Shaping a minibinder against a right-handed beta helix protein

The target is a right-handed beta helix domain-containing protein from Erysipelotrichales, or possibly one domain of it: MRVIKNQTFDEERALYGSNQVEIVGCQFDGDADGESACKECSNLIVNDCYFNLRYPFWHNHTLSIKESTLTENCRAALWYSSDITIDNTSMLGIKALRECHHVKINDCTIQSPEFGWSVDDIEMN

The starting design is a 90-residue minibinder: REEVIKAIEKVRRLVPGAKLSNVHKIDRLMEDAVEAASDDKDISFKTKKKVFPVHYEISPLFKKLSKGENPKKTKKQISKRLKRILKILR

Predicted structure:
Amino acid sequence: MRVIKNQTFDEERALYGSNQVEIVGCQFDGDADGESACKECSNLIVNDCYFNLRYPFWHNHTLSIKESTLTENCRAALWYSSDITIDNTSMLGIKALRECHHVKINDCTIQSPEFGWSVDDIEMN
Amino acid sequence: REEVIKAIEKVRRLVPGAKLSNVHKIDRLMEDAVEAASDDKDISFKTKKKVFPVHYEISPLFKKLSKGENPKKTKKQISKRLKRILKILR
Repeated sequence: MRVIKNQTFDEERALYGSNQVEIVGCQFDGDADGESACKECSNLIVNDCYFNLRYPFWHNHTLSIKESTLTENCRAALWYSSDITIDNTSMLGIKALRECHHVKINDCTIQSPEFGWSVDDIEMN
Repeated sequence: REEVIKAIEKVRRLVPGAKLSNVHKIDRLMEDAVEAASDDKDISFKTKKKVFPVHYEISPLFKKLSKGENPKKTKKQISKRLKRILKILR
């Protein structure tokens, strides 16, 4: 498993199509649009990361997010993704979940207008 | 609704000319069009729910195209699905 630590990304599709990657202490923020940074990833582990750019996790399969921040600018964060676990994470972007399957959300702060629809098998604690 | 249809028609016109240097730009236009459809108040919730599963099938095809995999076949698969979305929206 590749580990990426303490990097800042603002380019679109920065980690597009990655498999078996862990990102730790990374920031997705900057003047560029930076959309779809982690689109089409699989077996992605996100730990202590900051997401301030739009729709970073479309089409993810097996995604773990913990100790992270998805700001108000991180809208439509998780569309078309499956086997999602989110722990101790702030989720402030509108329209976070669409067309998702098998979602577990634990100990999160959620202020996401239109948070989710078309979501199958969601568990929130 | 009309703006979303125009955006998807633009993507459909660009697909035949897709190549490695521009495929991500075309996919970004597709992403923007679907997000706009999600926000469009003149498109019913029922109609929106028909569009999303079709777009779900399109995104992996753009990934194939970005890798140069079977470009002729992949472009036809994308175009067919864009036609389906336009039919749903009209």

The site lies in the target's loops, where aromatic residues such as Tyr55, Trp58, Trp79 and Trp117 mix with charged ones such as Arg13, Glu35, Lys39 and Lys95. The binder meets it with helices 2 and 3. All structures and binding effects described here are predicted, not measured. Each round modifies the best design so far, called the working design, and is compared with it.

Round 1 makes p.His24Tyr and p.Arg28Tyr in helix 2. Binder His24 rests on target Arg13 and Tyr16, while binder Arg28 forms salt bridges with target Glu12 and Glu35. The predicted effect is about neutral, so the working design stays. Tyr24 keeps the histidine's partners, and Tyr28 hydrogen-bonds to target Arg54, perhaps offsetting the lost bridges.

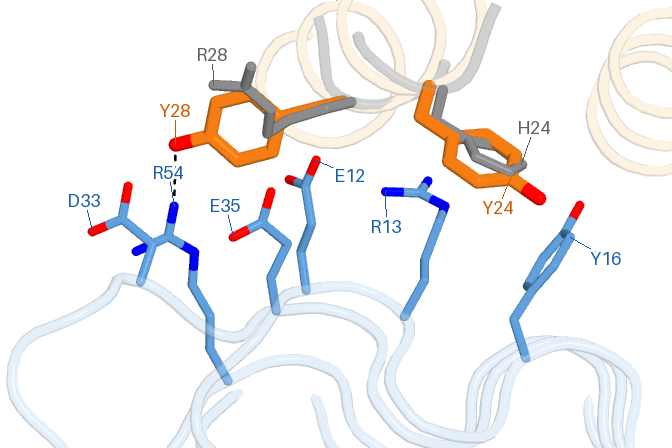
Substitutions p.His24Tyr and p.Arg28Tyr, with old side chains gray, new ones orange, and target residues including Glu12, Arg13 and Arg54 blue. Only one of the repeated predictions is pictured each time, with dashes for its possible hydrogen bonds; the text goes by what most predictions agree on, which may be fewer bonds.

Round 2 tries p.Glu31Ile. This helix 2 glutamate bridges to target Arg13 and Lys39, hydrogen-bonds to Ser36 and lies against Tyr55 and Trp58. The variant ranks far lower and is dropped. It has no reliable modelled placement, plausibly because isoleucine cannot satisfy those polar partners.

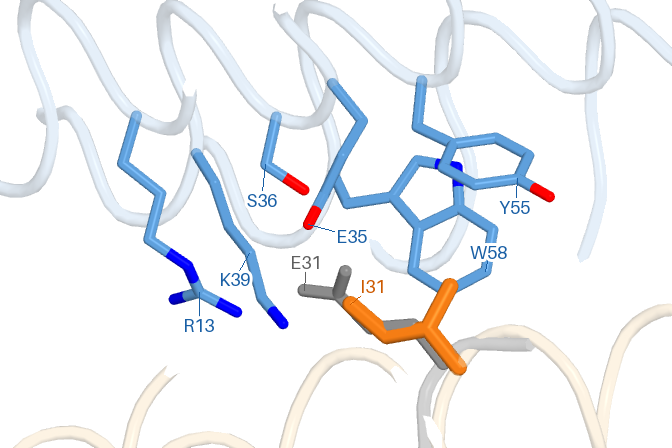
Substitution p.Glu31Ile with target Arg13, Ser36 and Lys39.

Round 3 makes p.Asp27Lys a turn away, where the aspartate also pairs with target Arg13 and Lys39. Binding is predicted to be much weaker, and Asp27 stays. The new contacts are uncertain, but lysine probably repels both positive partners.

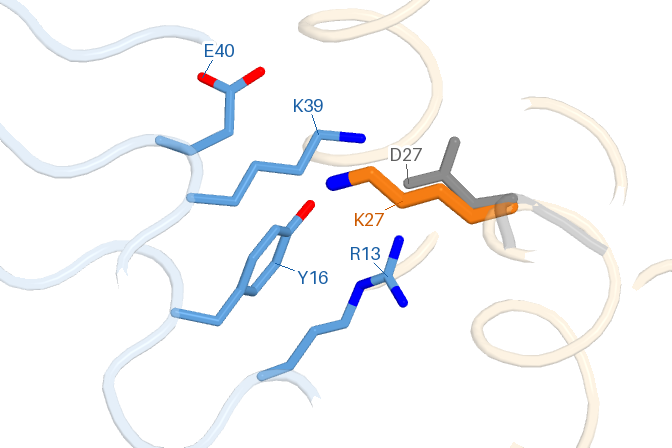
Substitution p.Asp27Lys, overlaid on the earlier pose, with target Arg13 and Lys39.

Round 4 combines p.Glu35Lys and p.Phe52Tyr. The binder's Glu35 bridges to target Arg75 and Lys95; its Phe52, in helix 3, touches target Trp79, Glu99 and Trp117. The pair ranks far worse and is discarded. No dependable complex emerges. Charge repulsion is a reasonable suspect, though the added hydroxyl could also matter.

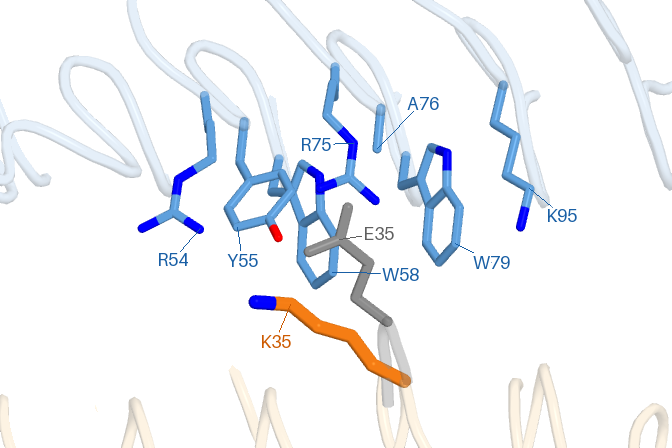
Substitution p.Glu35Lys with target Tyr55, Arg75 and Lys95.

Round 5 introduces p.Asp39Tyr, p.Lys49Met, p.Phe52Val and p.Pro60Glu. Binder Asp39 pairs with target Lys95, binder Lys49 and Phe52 lean on target Trp117, and binder Pro60 grazes target Glu40 and His59. The predicted effect is strongly negative, and none is kept. The binder's placement is unclear; losing a salt bridge and an aromatic ring may both contribute.

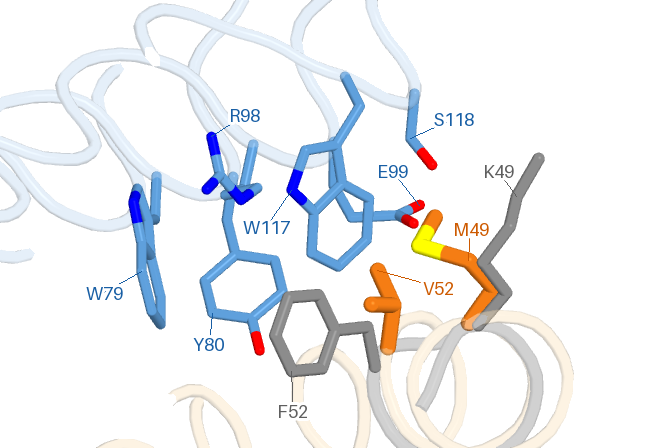
Substitutions p.Phe52Val and p.Lys49Met, overlaid on the earlier pose, with target Trp79 and Trp117.

Round 6 makes p.Glu31Asp and p.Glu35Arg, changing the glutamates that face target Arg13 and Lys39, and Arg75 and Lys95, respectively. It comes out behind in the prediction and is set aside. The shorter Asp31 keeps its bridges but loses target Ser36 and Tyr55. Arg35 hydrogen-bonds to Tyr55 but gives up its bridges. Either change could account for the decline.

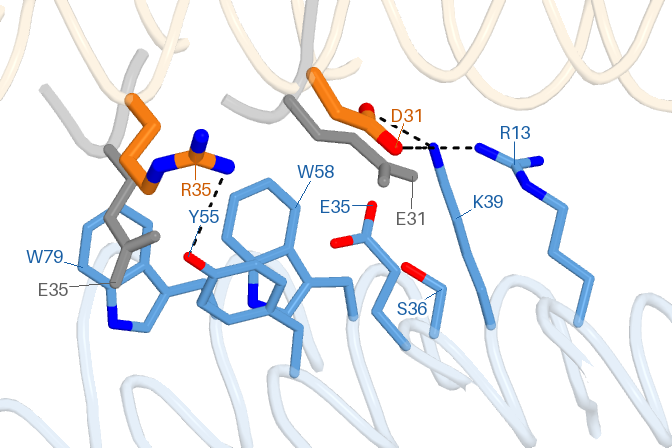
Substitutions p.Glu31Asp and p.Glu35Arg with target Arg13, Lys39 and Tyr55.

Round 7 brings p.Arg28Tyr, p.Phe45Tyr, p.Phe62Trp and p.Lys63Asn. Binder Arg28 pairs with target acids, Phe45 meets target Trp117, Phe62 skims target Tyr16, and Lys63 contacts target Tyr16 and Glu40. The set ranks far lower and is dropped. Without a trustworthy pose, contacts cannot explain why.

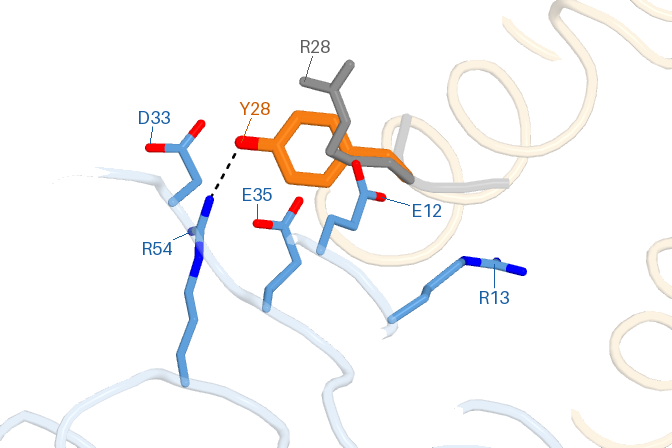
Substitution p.Arg28Tyr with target Glu12, Glu35 and Arg54.

Round 8 tests p.Glu35Leu, replacing the binder's partner for target Arg75 and Lys95. The variant is predicted to bind more tightly and becomes the working design. Leu35 settles against target Arg54 and Tyr55, and binder Arg28 gains a bridge to target Asp33. Leucine costs less to remove from water than glutamate, which may outweigh the lost salt bridges.

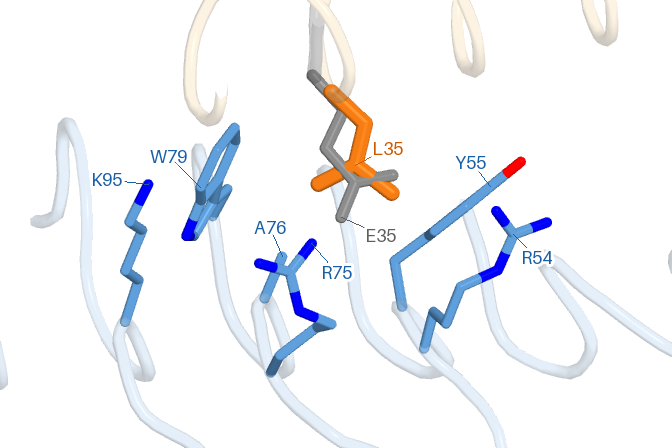
Substitution p.Glu35Leu with target Arg54, Tyr55 and Arg75.

Round 9 pairs p.Ser38Asp with p.Lys63Phe. Binder Ser38 touches target Trp79 and hydrogen-bonds to Lys95; binder Lys63 lies along target Tyr16 and Glu40. The pair ranks higher, and both are carried forward. Asp38 bridges to target Lys95 and Arg98, while Phe63 adds target Gly17 to the lysine's partners. Charge matching, broader ring packing or both may help.

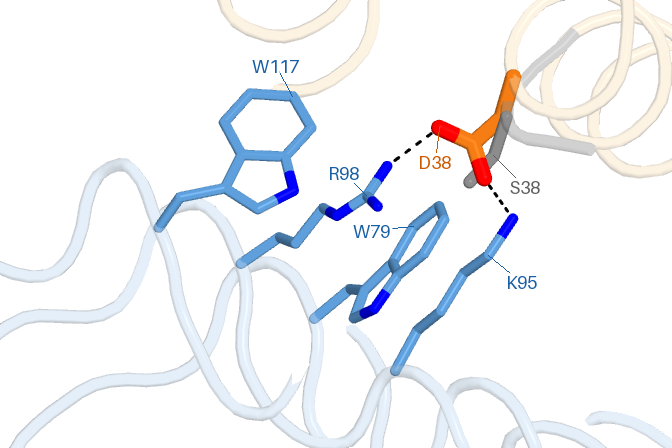
Substitution p.Ser38Asp with target Trp79, Lys95 and Arg98.

Round 10 makes p.Glu31Phe, where the glutamate still bonds with target Arg13, Ser36 and Lys39. It comes out far behind in the prediction and is not kept. The ring touches target Glu35, Tyr55 and Trp58, but packing apparently cannot replace the polar network.

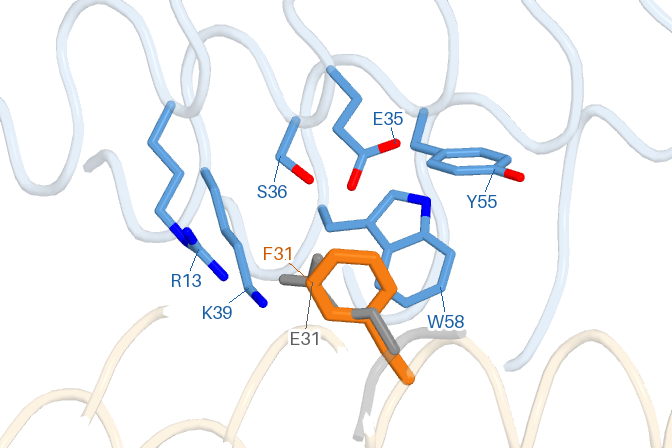
Substitution p.Glu31Phe with target Glu35, Tyr55 and Trp58.

Round 11 tries p.Phe63Tyr on the ring covering target Tyr16, Gly17 and Glu40. The ranking is essentially unchanged, so Phe63 stays. Tyrosine preserves the packing and hydrogen-bonds to the Gly17 backbone, a bond that may merely replace one with water.

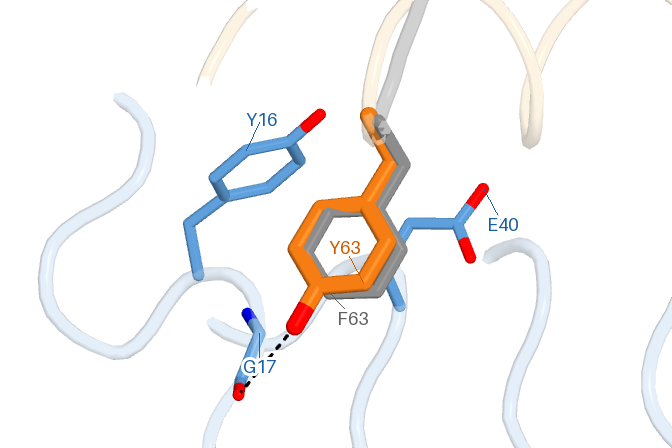
Substitution p.Phe63Tyr with target Tyr16, Gly17 and Glu40.

Round 12 makes p.His55Ser in helix 3. The histidine sits against target Trp58 and Tyr80 and hydrogen-bonds to the latter. The predicted effect is negative, and His55 remains. Serine keeps a bond to Tyr80 but loses the packing, suggesting that the ring's bulk matters.

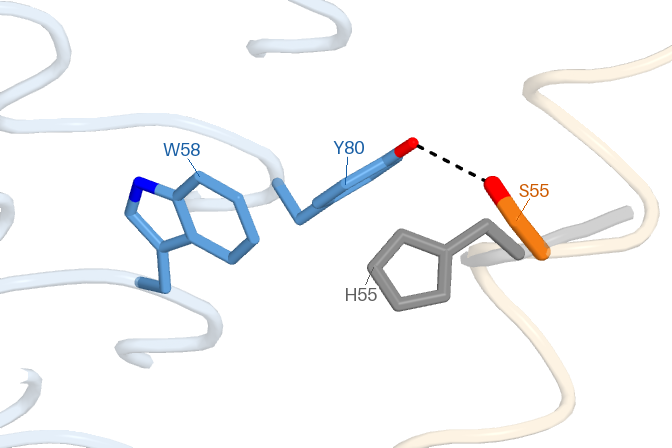
Substitution p.His55Ser with target Trp58 and Tyr80.

Round 13 combines p.Glu31Phe and p.Asp38Asn, replacing acids paired with target Arg13 and Lys39, and Lys95 and Arg98, respectively. The variant ranks far worse and is discarded. Its pose is unresolved. Since p.Glu31Phe alone is already costly, the result says little about Asn38.

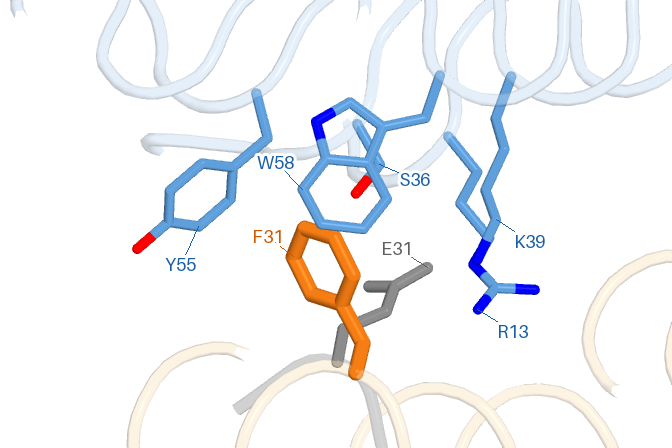
Substitution p.Glu31Phe with target Arg13, Ser36 and Lys39.

Round 14 makes p.His24Gln, p.Arg28Asn, p.Tyr56Ser and p.Phe63Leu. Binder His24 and Phe63 both touch target Tyr16, Arg28 bridges to target Glu12, Asp33 and Glu35, and binder Tyr56 rests on target His59 and Tyr80. Predicted binding is much weaker, leaving the working design unchanged. Gln24 and Asn28 hydrogen-bond to target Glu12, but the arginine's bridges vanish, Ser56 loses target His59 and Leu63 loses target Gly17. These losses may add up.

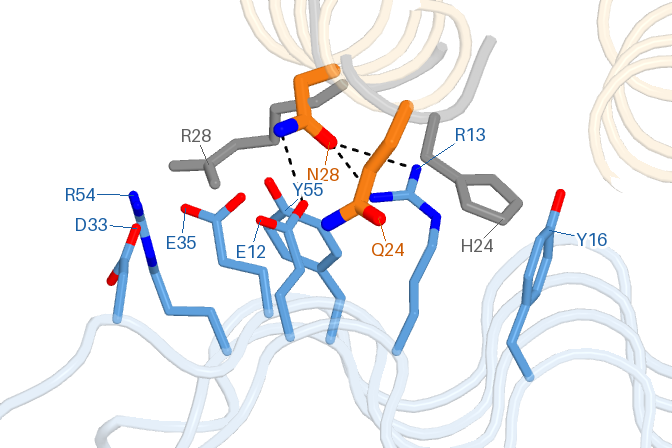
Substitutions p.Arg28Asn and p.His24Gln with target Glu12, Arg13 and Asp33.

Round 15 makes p.His24Asn, p.Glu31Gln, p.Leu35Asp and p.Tyr56Ser. Binder His24, Glu31 and Tyr56 hold the contacts described above, and Leu35 now lies against target Tyr55, Trp58 and Trp79. The set comes out ahead in the prediction and becomes the working design. Gln31 hydrogen-bonds to target Arg13, Glu35, Ser36 and Lys39, suggesting that reach and polarity matter more here than charge. Asp35 bridges to target Arg75 and Lys95 and hydrogen-bonds to Tyr55, so a short acid may fit better than the original glutamate. Asn24 keeps only target Arg13, and Ser56 only target Tyr80. No single substitution can take the credit.

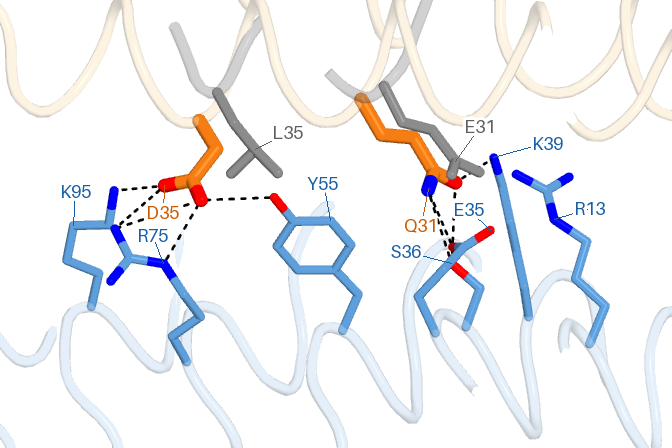
Substitutions p.Glu31Gln and p.Leu35Asp with target Arg13, Lys39, Arg75 and Lys95.

Round 16 tests p.Ser66Arg, at a helix 3 serine that scarcely reaches target Tyr16. It ranks about level and is not adopted. Arginine makes fuller contact with Tyr16, apparently to little benefit.

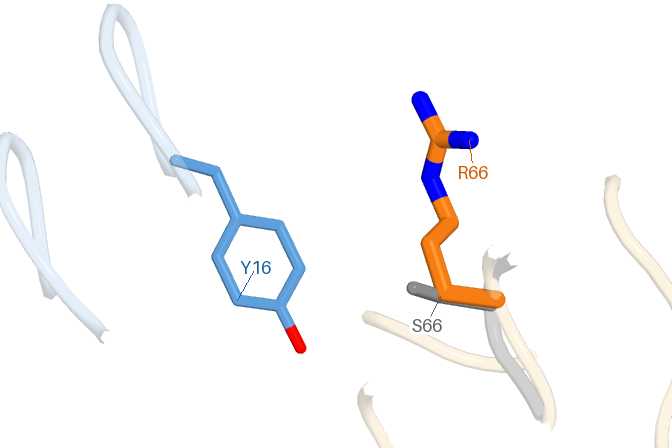
Substitution p.Ser66Arg with target Tyr16.

Round 17 pairs p.Ser59Asn with p.Phe63Lys. Binder Ser59 hydrogen-bonds to target His59, and binder Phe63 covers target Tyr16, Gly17 and Glu40. The pair ranks far lower and is dropped. Asn59 bonds to target Lys39 instead, and Lys63 loses target Gly17. The redirected bond or the missing ring could be responsible.

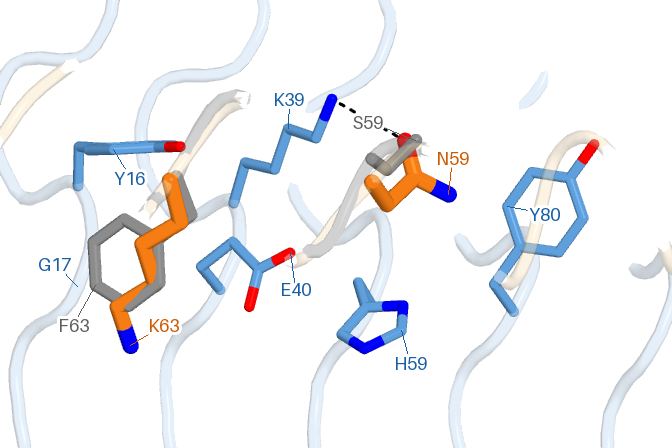
Substitutions p.Ser59Asn and p.Phe63Lys with target Tyr16, Lys39 and His59.

Round 18 introduces p.Asp38Tyr, p.Pro53Met, p.Phe63Met and p.Ser66Asn. Binder Asp38 bridges to target Lys95 and Arg98, binder Pro53 brushes target Glu99, and binder Phe63 and, faintly, Ser66 meet target Tyr16. The predicted effect is strongly negative, and none is retained. Tyr38 lies against target Trp79 and Trp117 without salt bridges, Met53 finds no lasting partner, Met63 loses target Gly17, and Asn66 touches target Tyr16. The lost charge pairing and ring packing are plausible causes.

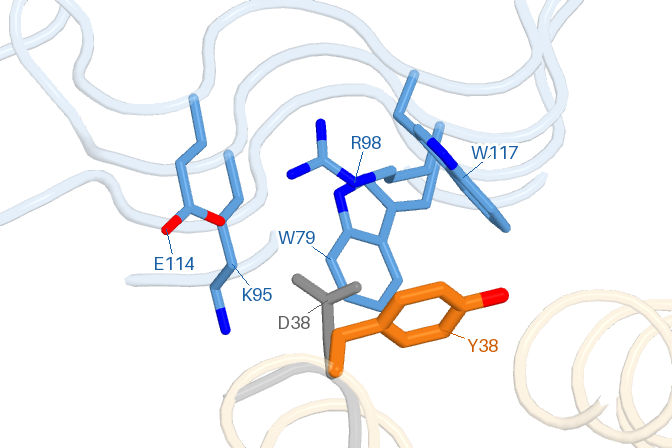
Substitution p.Asp38Tyr with target Trp79, Lys95, Arg98 and Trp117.

The best design overall comes from round 15 and differs from the start by p.His24Asn, p.Glu31Gln, p.Glu35Asp, p.Ser38Asp, p.Tyr56Ser and p.Lys63Phe. It ranks far higher than the starting design, with a confidently predicted interface: REEVIKAIEKVRRLVPGAKLSNVNKIDRLMQDAVDAADDDKDISFKTKKKVFPVHSEISPLFFKLSKGENPKKTKKQISKRLKRILKILR

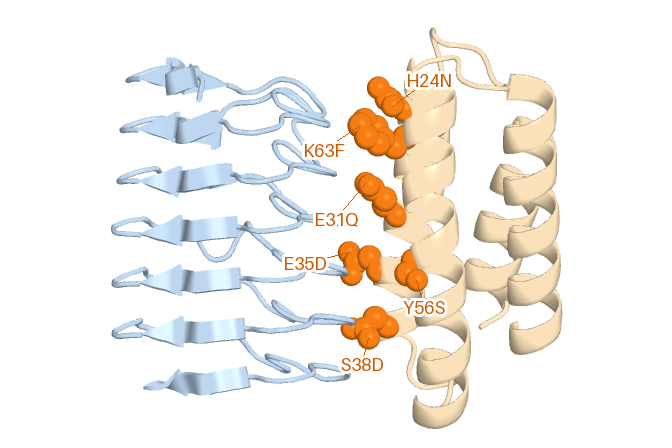
The final complex, with the target pale blue, the binder pale orange and side chains that differ from the start as orange spheres.

The predictions favor a polar, largely acidic face on binder helix 2. Position 27 suits aspartate, facing target Arg13 and Lys39, and position 31 suits glutamine or glutamate, long enough to join the same polar network. Aspartates at binder positions 35, 38 and 39 complement target Arg75, Lys95 and Arg98, although leucine also serves at 35. Binder Arg28 pairs with the target's acids, though tyrosine there is tolerated alongside Tyr24.

On helix 3, the predictions favor rings: histidine at 55 against target Trp58 and Tyr80, and phenylalanine or tyrosine at 63 over target Tyr16 and Gly17. Binder Phe45 and Phe52 cover target Trp117, though neither is tested alone. The clearest things to avoid are a hydrophobic residue at binder position 31, a positive charge at 27 and a small side chain at 55. Positive charge at 35, loss of the acid at 38 and loss of the ring at 63 also look unfavorable, but that evidence comes only from combined substitutions.